Biochemist: The target is a transposase family protein from Bacillales.

Target sequence: MYKQFTTDLVHLPSFELGEIYKMNGVWEIQLIPRQQSFICPLCFQKSVNHARPKERVLKHLFIPTHGLIYVRVPVYRQRCDDCGISWSVEWPGIPQRGKVTNRFKEMVIQECKGNTFQSVSKKTGISPSTITHWFYQE

Starting binder sequence: DDDGDLIITKLQEGDNPTYHLSGKAESEEGYELLQQLKEIFKVQFELLQEYLKAADDEKAQKELLKKARVYRREFLRILRKFRKVKREERNQ

Predicted structure:
Amino acid sequence: MYKQFTTDLVHLPSFELGEIYKMNGVWEIQLIPRQQSFICPLCFQKSVNHARPKERVLKHLFIPTHGLIYVRVPVYRQRCDDCGISWSVEWPGIPQRGKVTNRFKEMVIQECKGNTFQSVSKKTGISPSTITHWFYQE
Amino acid sequence: DDDGDLIITKLQEGDNPTYHLSGKAESEEGYELLQQLKEIFKVQFELLQEYLKAADDEKAQKELLKKARVYRREFLRILRKFRKVKREERNQ
Repeated sequence: MYKQFTTDLVHLPSFELGEIYKMNGVWEIQLIPRQQSFICPLCFQKSVNHARPKERVLKHLFIPTHGLIYVRVPVYRQRCDDCGISWSVEWPGIPQRGKVTNRFKEMVIQECKGNTFQSVSKKTGISPSTITHWFYQE
Repeated sequence: DDDGDLIITKLQEGDNPTYHLSGKAESEEGYELLQQLKEIFKVQFELLQEYLKAADDEKAQKELLKKARVYRREFLRILRKFRKVKREERNQ
């Protein structure tokens, strides 16, 4: 029940929520992909992990009572030995590079519509120059 | 196994995964091979989508696999040529 509400709040539909824990003074939410096995695009047979999945930690939400909320996202690289190819797995809402989710970036931009860039920077930890770039991106 | 010469990315978007193939080519031959790989991969992706949609139809899936094997064989033949060209480019 509470897991359903928290999942809706996080709004990353490719994932279920795992552990929610405090690490180094910040809250992190473990993301568990709904799909963890994949198919080779050439032979249509099940592929294997190229290596043990690594993790990325990204800013996702800001909650006044808890501060910044991070998500821990697994990084999958797949391999098909029969075809001799490999590929990476990407998720909607999780950019290929960087330390924030697309939703966090959108939230920062929205906050700037009613607040100064400096005050948003203090609240979110995003530099004013980065906020300026995001806000005027068109 | 190429370190950035040919890059395949799967975007897992709900029930509709997409694949994207990109790469680098420094010679005309490399570029032409890369374009051929992209074209075959597009067909293979369309077959994969049909294969996944036919999950409850074993006969249709078997027929789609037969078609996919033809394009897989051609893809791998061209991939071997592309990798050879890219090795030669790195030795320049």

Structural biologist: All the structures and binding outcomes we discuss are computed, not measured.

Biochemist: Is there any binding benefit from Tyr19Ser with Leu76Trp in the binder?

Structural biologist: None; the pair is a large predicted liability, and the binder docks differently. Tyr19 hydrogen-bonds to the target's Ile39 backbone and rests against its Pro41 and Trp87, whereas serine reaches only Trp87. Trp76 still meets target Cys83. Losing the ring's reach may matter, but either edit could be responsible.

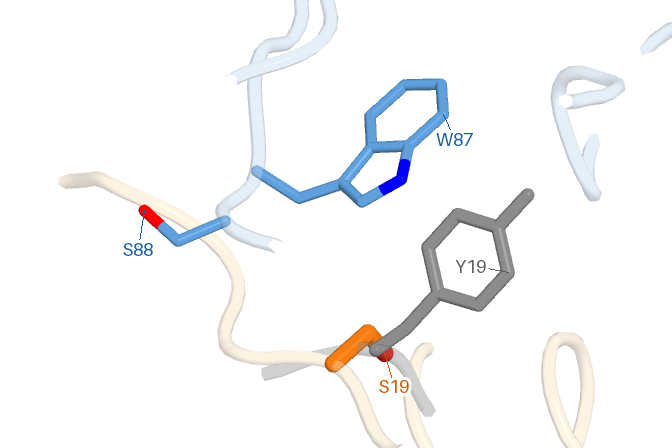
Tyr19Ser near target Trp87 and Ser88, with the old binder laid onto the new pose, the old side chain gray, the new one orange and target residues blue. The close-ups each come from a single predicted structure, whose polar contacts are dashed; the text counts only contacts that most of the models share.

Biochemist: Is complex formation favoured or disfavoured by Phe41Tyr with Leu48Phe?

Structural biologist: Strongly disfavoured, in the prediction. Both keep their target partners, and Phe48 adds target Ile39. However, binder Gln12 loses its backbone bond to target Glu90, so the extra bulk may disturb the binder's first strand.

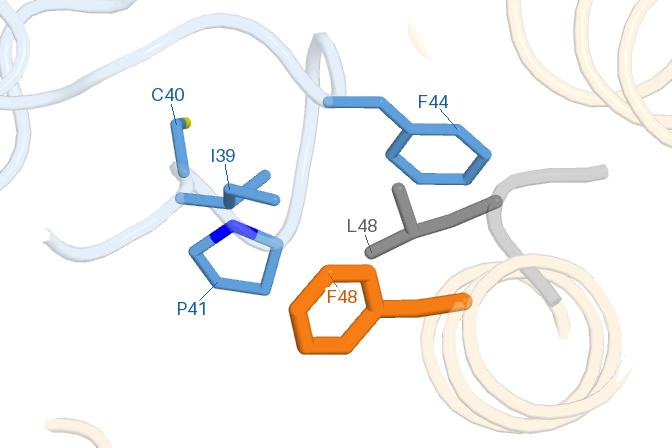
Leu48Phe with target Ile39, Cys40, Pro41 and Phe44.

Biochemist: How would binding shift with His20Thr?

Structural biologist: It would probably not shift. Neither side chain makes lasting contact with the target.

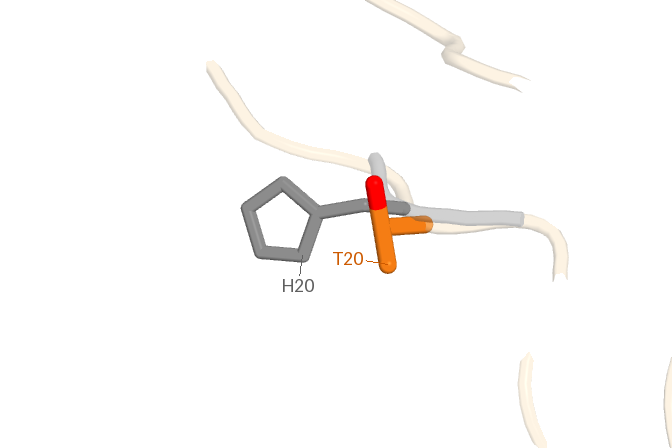
His20Thr, with no target residue close enough to draw.

Biochemist: Does Glu13Thr strengthen the binder's hold?

Structural biologist: No, predicted binding stays roughly where it is. Both residues lie against target Pro92. Binder Lys10 trades target Phe38 for Val89 and hydrogen bonds to Ser37 and Gln78, without evident gain.

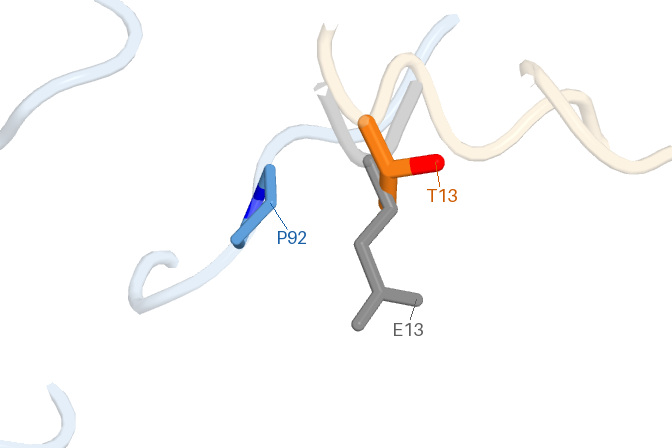
Glu13Thr beside target Pro92.

Biochemist: Would Phe41Val with Arg72Ala be worth keeping?

Structural biologist: No, predicted binding declines sharply. Valine loses phenylalanine's contact with target Pro41 and Leu42. Alanine keeps target Leu42, but gives up arginine's packing on Cys43 and Cys83 and its bond to the Asp82 backbone. Both truncations plausibly leave gaps.

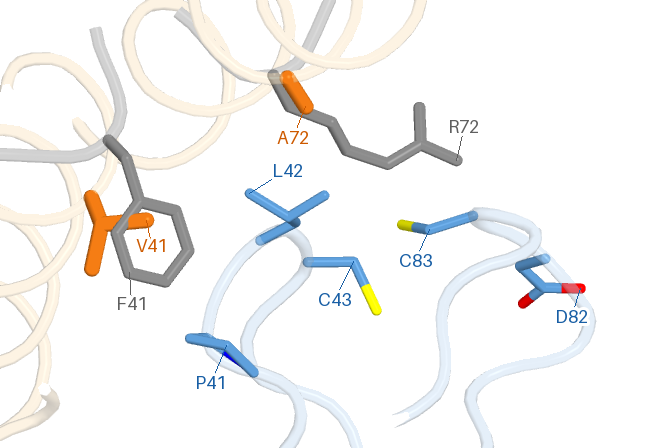
Arg72Ala and Phe41Val with target Pro41, Leu42, Cys43, Asp82 and Cys83.

Biochemist: Any benefit from Leu47Phe?

Structural biologist: No predicted benefit, no harm. Either hydrophobic side chain covers target Phe44, so the starting sequence remains the working design.

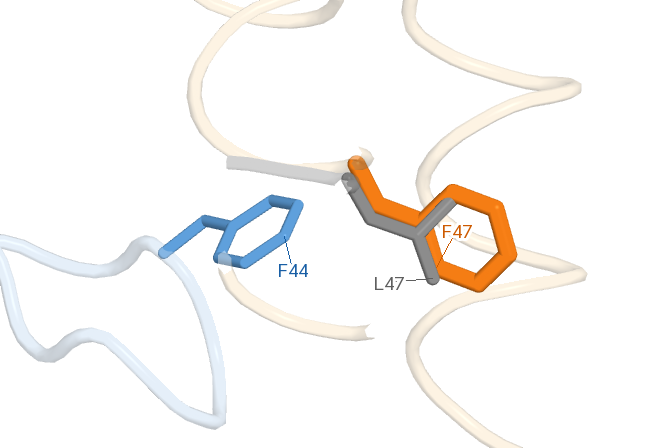
Leu47Phe beside target Phe44.

Biochemist: Do Thr9Ser and Arg83Thr favour the complex?

Structural biologist: They disfavour it in the model, and the pose shifts. Position 9 loses its packing on target Glu90, and position 83 its bond to the target's Gly84 backbone. Binder Ile8 also loses its backbone bond to target Ser88, suggesting looser strand pairing.

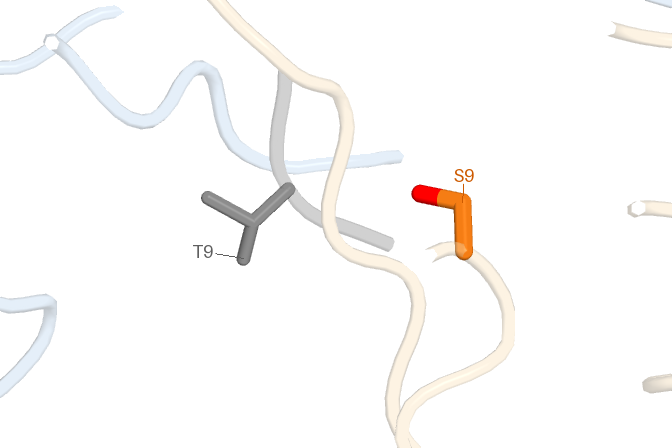
Thr9Ser, with the old binder laid onto the new pose and no target residue close enough to draw.

Biochemist: How would binding shift with Glu13Asp?

Structural biologist: It would probably strengthen, so this becomes the working design. The shorter acid still touches target Pro92. Binder Lys10 leaves target Phe38 and bonds to Ser37 and Gln78, but much the same happens with Thr13, so the contacts don't explain the gain.

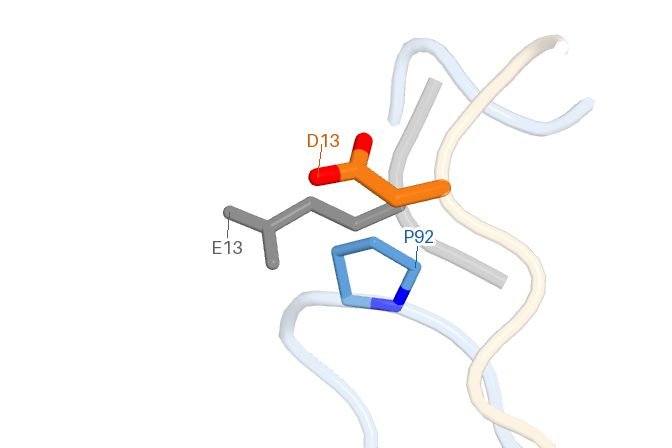
Glu13Asp beside target Pro92.

Biochemist: Do Phe41Met and Leu48Phe tighten the hold?

Structural biologist: No, predicted binding gets weaker. Methionine only grazes target Pro41 and Leu42, perhaps missing the ring's broad face. Phe48 keeps leucine's current target partners, Ile39 and Phe44, while binder Lys10 loses its new bonds. The edits' effects can't be separated.

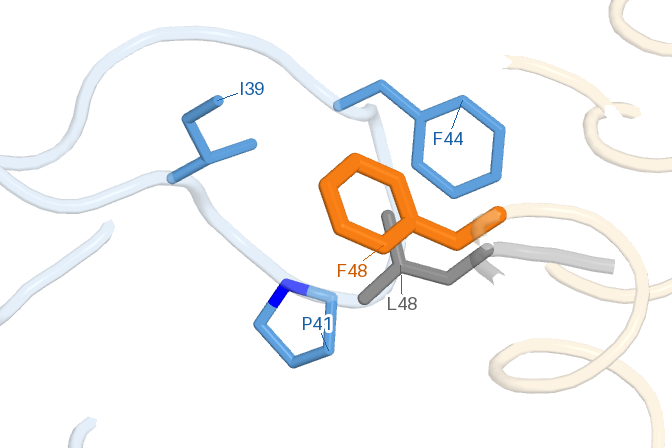
Leu48Phe with target Ile39, Pro41 and Phe44.

Biochemist: Would Lys10Asn with Asp15Asn be worth keeping?

Structural biologist: Yes, predicted binding improves, and both join Asp13 in the working design. Asn10 keeps the backbone bonds to target Ser88 and Glu90 but drops lysine's contacts with Ser37, Gln78 and Val89. Asn15 merely brushes target Gln35, which aspartate hydrogen-bonds to. Binder Gln12 trades target Gln36 and Ser37 for Phe38. The lost bonds appear dispensable, though neither edit can take sole credit.

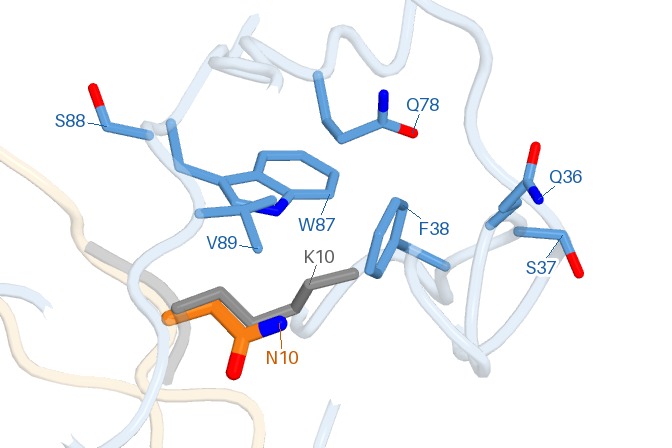
Lys10Asn with target Gln36, Ser37, Phe38, Gln78, Trp87, Ser88 and Val89.

Biochemist: Any benefit from Tyr51Asn?

Structural biologist: None; it's a large predicted liability. Tyrosine sits against target Phe44, and a small polar amide probably cannot replace that aromatic surface. The variant has no reliable placement, so its contacts are unknown.

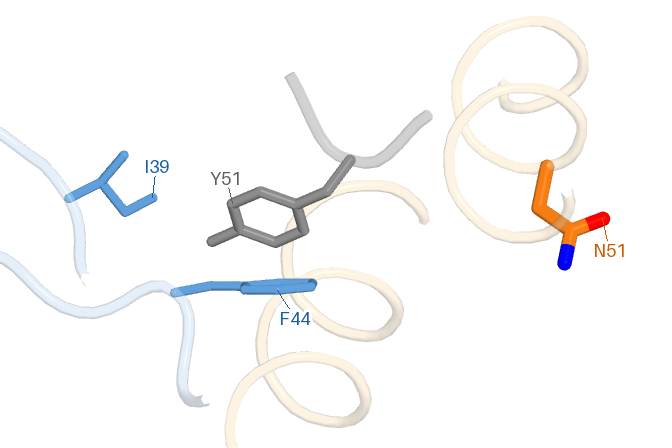
Tyr51Asn near target Ile39 and Phe44, with the variant laid onto the earlier design's pose.

Biochemist: Is the complex favoured or disfavoured by going back with Asp13Glu?

Structural biologist: Disfavoured, by prediction. Contact with target Pro92 persists, while binder Gln12 loses target Gln35 and binder Asn10 gains target Trp87. Aspartate thus beats glutamate with or without Lys10, for reasons that remain unclear.

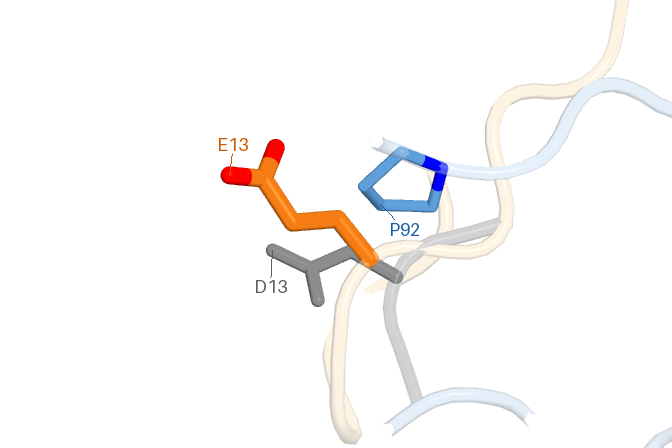
Asp13Glu beside target Pro92.

Biochemist: How would binding shift with Lys62Arg?

Structural biologist: Probably not at all. The positive charge stays, and neither residue steadily engages the target.

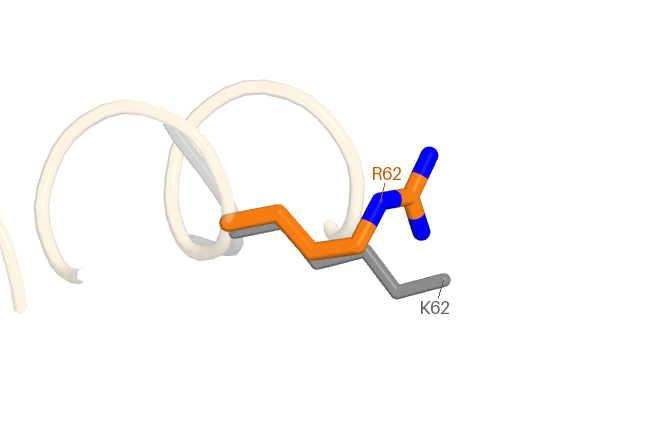
Lys62Arg, with no target residue close enough to draw.

Biochemist: Does Leu48His strengthen the hold?

Structural biologist: No, predicted binding weakens. Histidine keeps target Phe44 and adds Ile39, but a polar ring probably suits these greasy neighbours less than leucine does. Both earlier pairs containing Phe48 also fare worse, so ring shape may matter too.

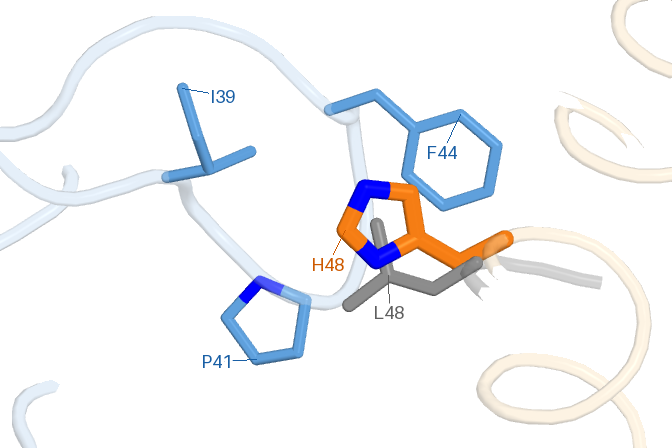
Leu48His with target Ile39, Pro41 and Phe44.

Biochemist: Would Asp13Tyr with Arg72Phe be worth keeping?

Structural biologist: No, predicted binding falls steeply. Tyr13 still meets target Pro92. Phe72 retains target Leu42 and Cys83 but loses Cys43 and, lacking a side-chain donor, the bond to Asp82's backbone. That echoes Ala72, though neither replacement appears alone.

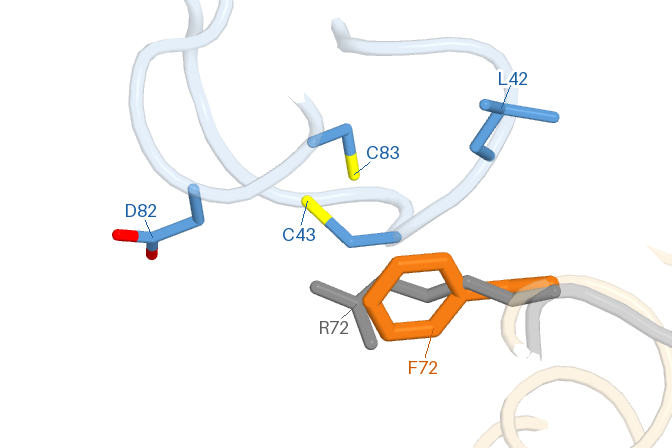
Arg72Phe with target Leu42, Cys43, Asp82 and Cys83.

Biochemist: Any benefit from Leu11His?

Structural biologist: None; it's a predicted liability. Leucine nestles against target Glu90, Trp91 and Pro92. Histidine exchanges that for a hydrogen bond to Glu90, which apparently cannot repay the lost nonpolar packing.

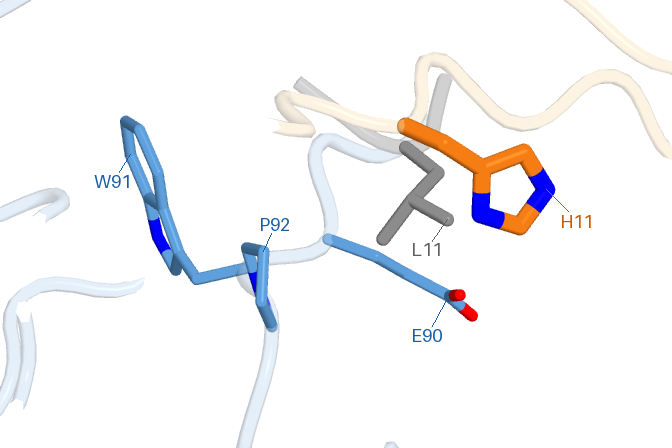
Leu11His with target Glu90, Trp91 and Pro92.

Biochemist: Is complex formation favoured by Gln12Leu?

Structural biologist: It is disfavoured in the model. Leucine keeps the backbone bond to target Glu90 and the packing on Gln35, Phe38 and Trp91, even adding Val89. Binder Ile8, however, loses target Ile85. The strand may sit less well, but the contacts offer no firm explanation.

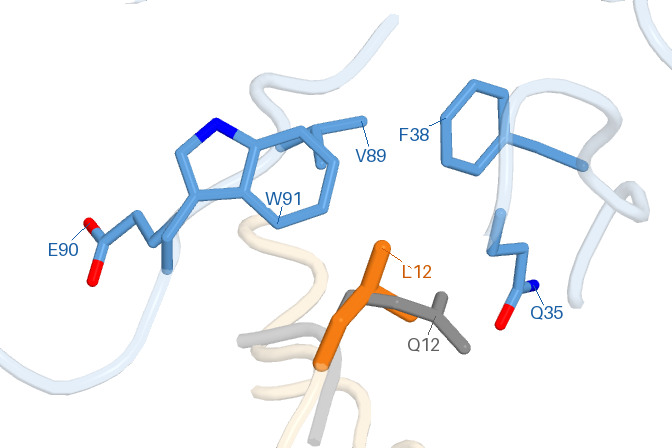
Gln12Leu with target Gln35, Phe38, Val89, Glu90 and Trp91.

Biochemist: Which design is best overall?

Structural biologist: The one carrying Lys10Asn, Glu13Asp and Asp15Asn. It is predicted to bind far better than the start, with a confidently modelled interface.

Final binder sequence: DDDGDLIITNLQDGNNPTYHLSGKAESEEGYELLQQLKEIFKVQFELLQEYLKAADDEKAQKELLKKARVYRREFLRILRKFRKVKREERNQ

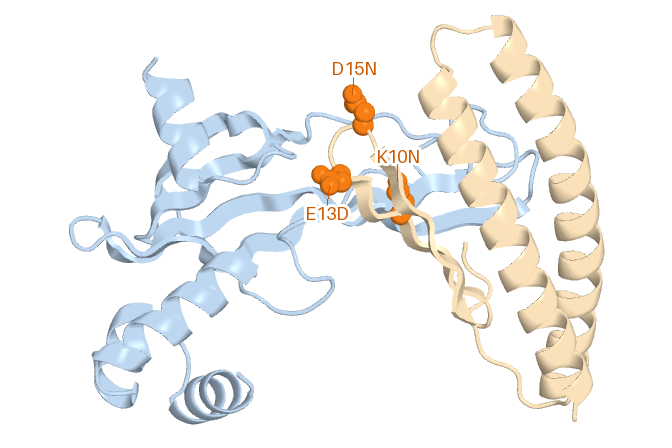
The whole final complex, target pale blue and binder pale orange, with side chains that differ from the start as orange spheres.

Biochemist: So what does this target want from a binder?

Structural biologist: The predictions favour, first, a strand whose backbone pairs with target Ser88 and Glu90 through binder positions 8, 10 and 12. Along it they prefer nonpolar Leu11 against target Trp91 and Pro92, glutamine at 12 and the short acid at 13, with asparagines at 10 and 15 as a pair.

Second, they favour hydrophobic cover for the target's Pro41, Leu42 and Phe44 loop, from binder Phe41, Leu48, aromatic Tyr51, and leucine or phenylalanine at 47. Binder Tyr19, Arg72 and Arg83 reach the target's backbone with hydrogen bonds and look worth retaining, although the evidence for them and for Phe41 comes from paired edits.

The predictions argue against polar replacements at 11, 48 and 51, and against shortening those far-reaching side chains. An extra contact or hydrogen bond is no guarantee of a predicted gain when it costs a good fit elsewhere.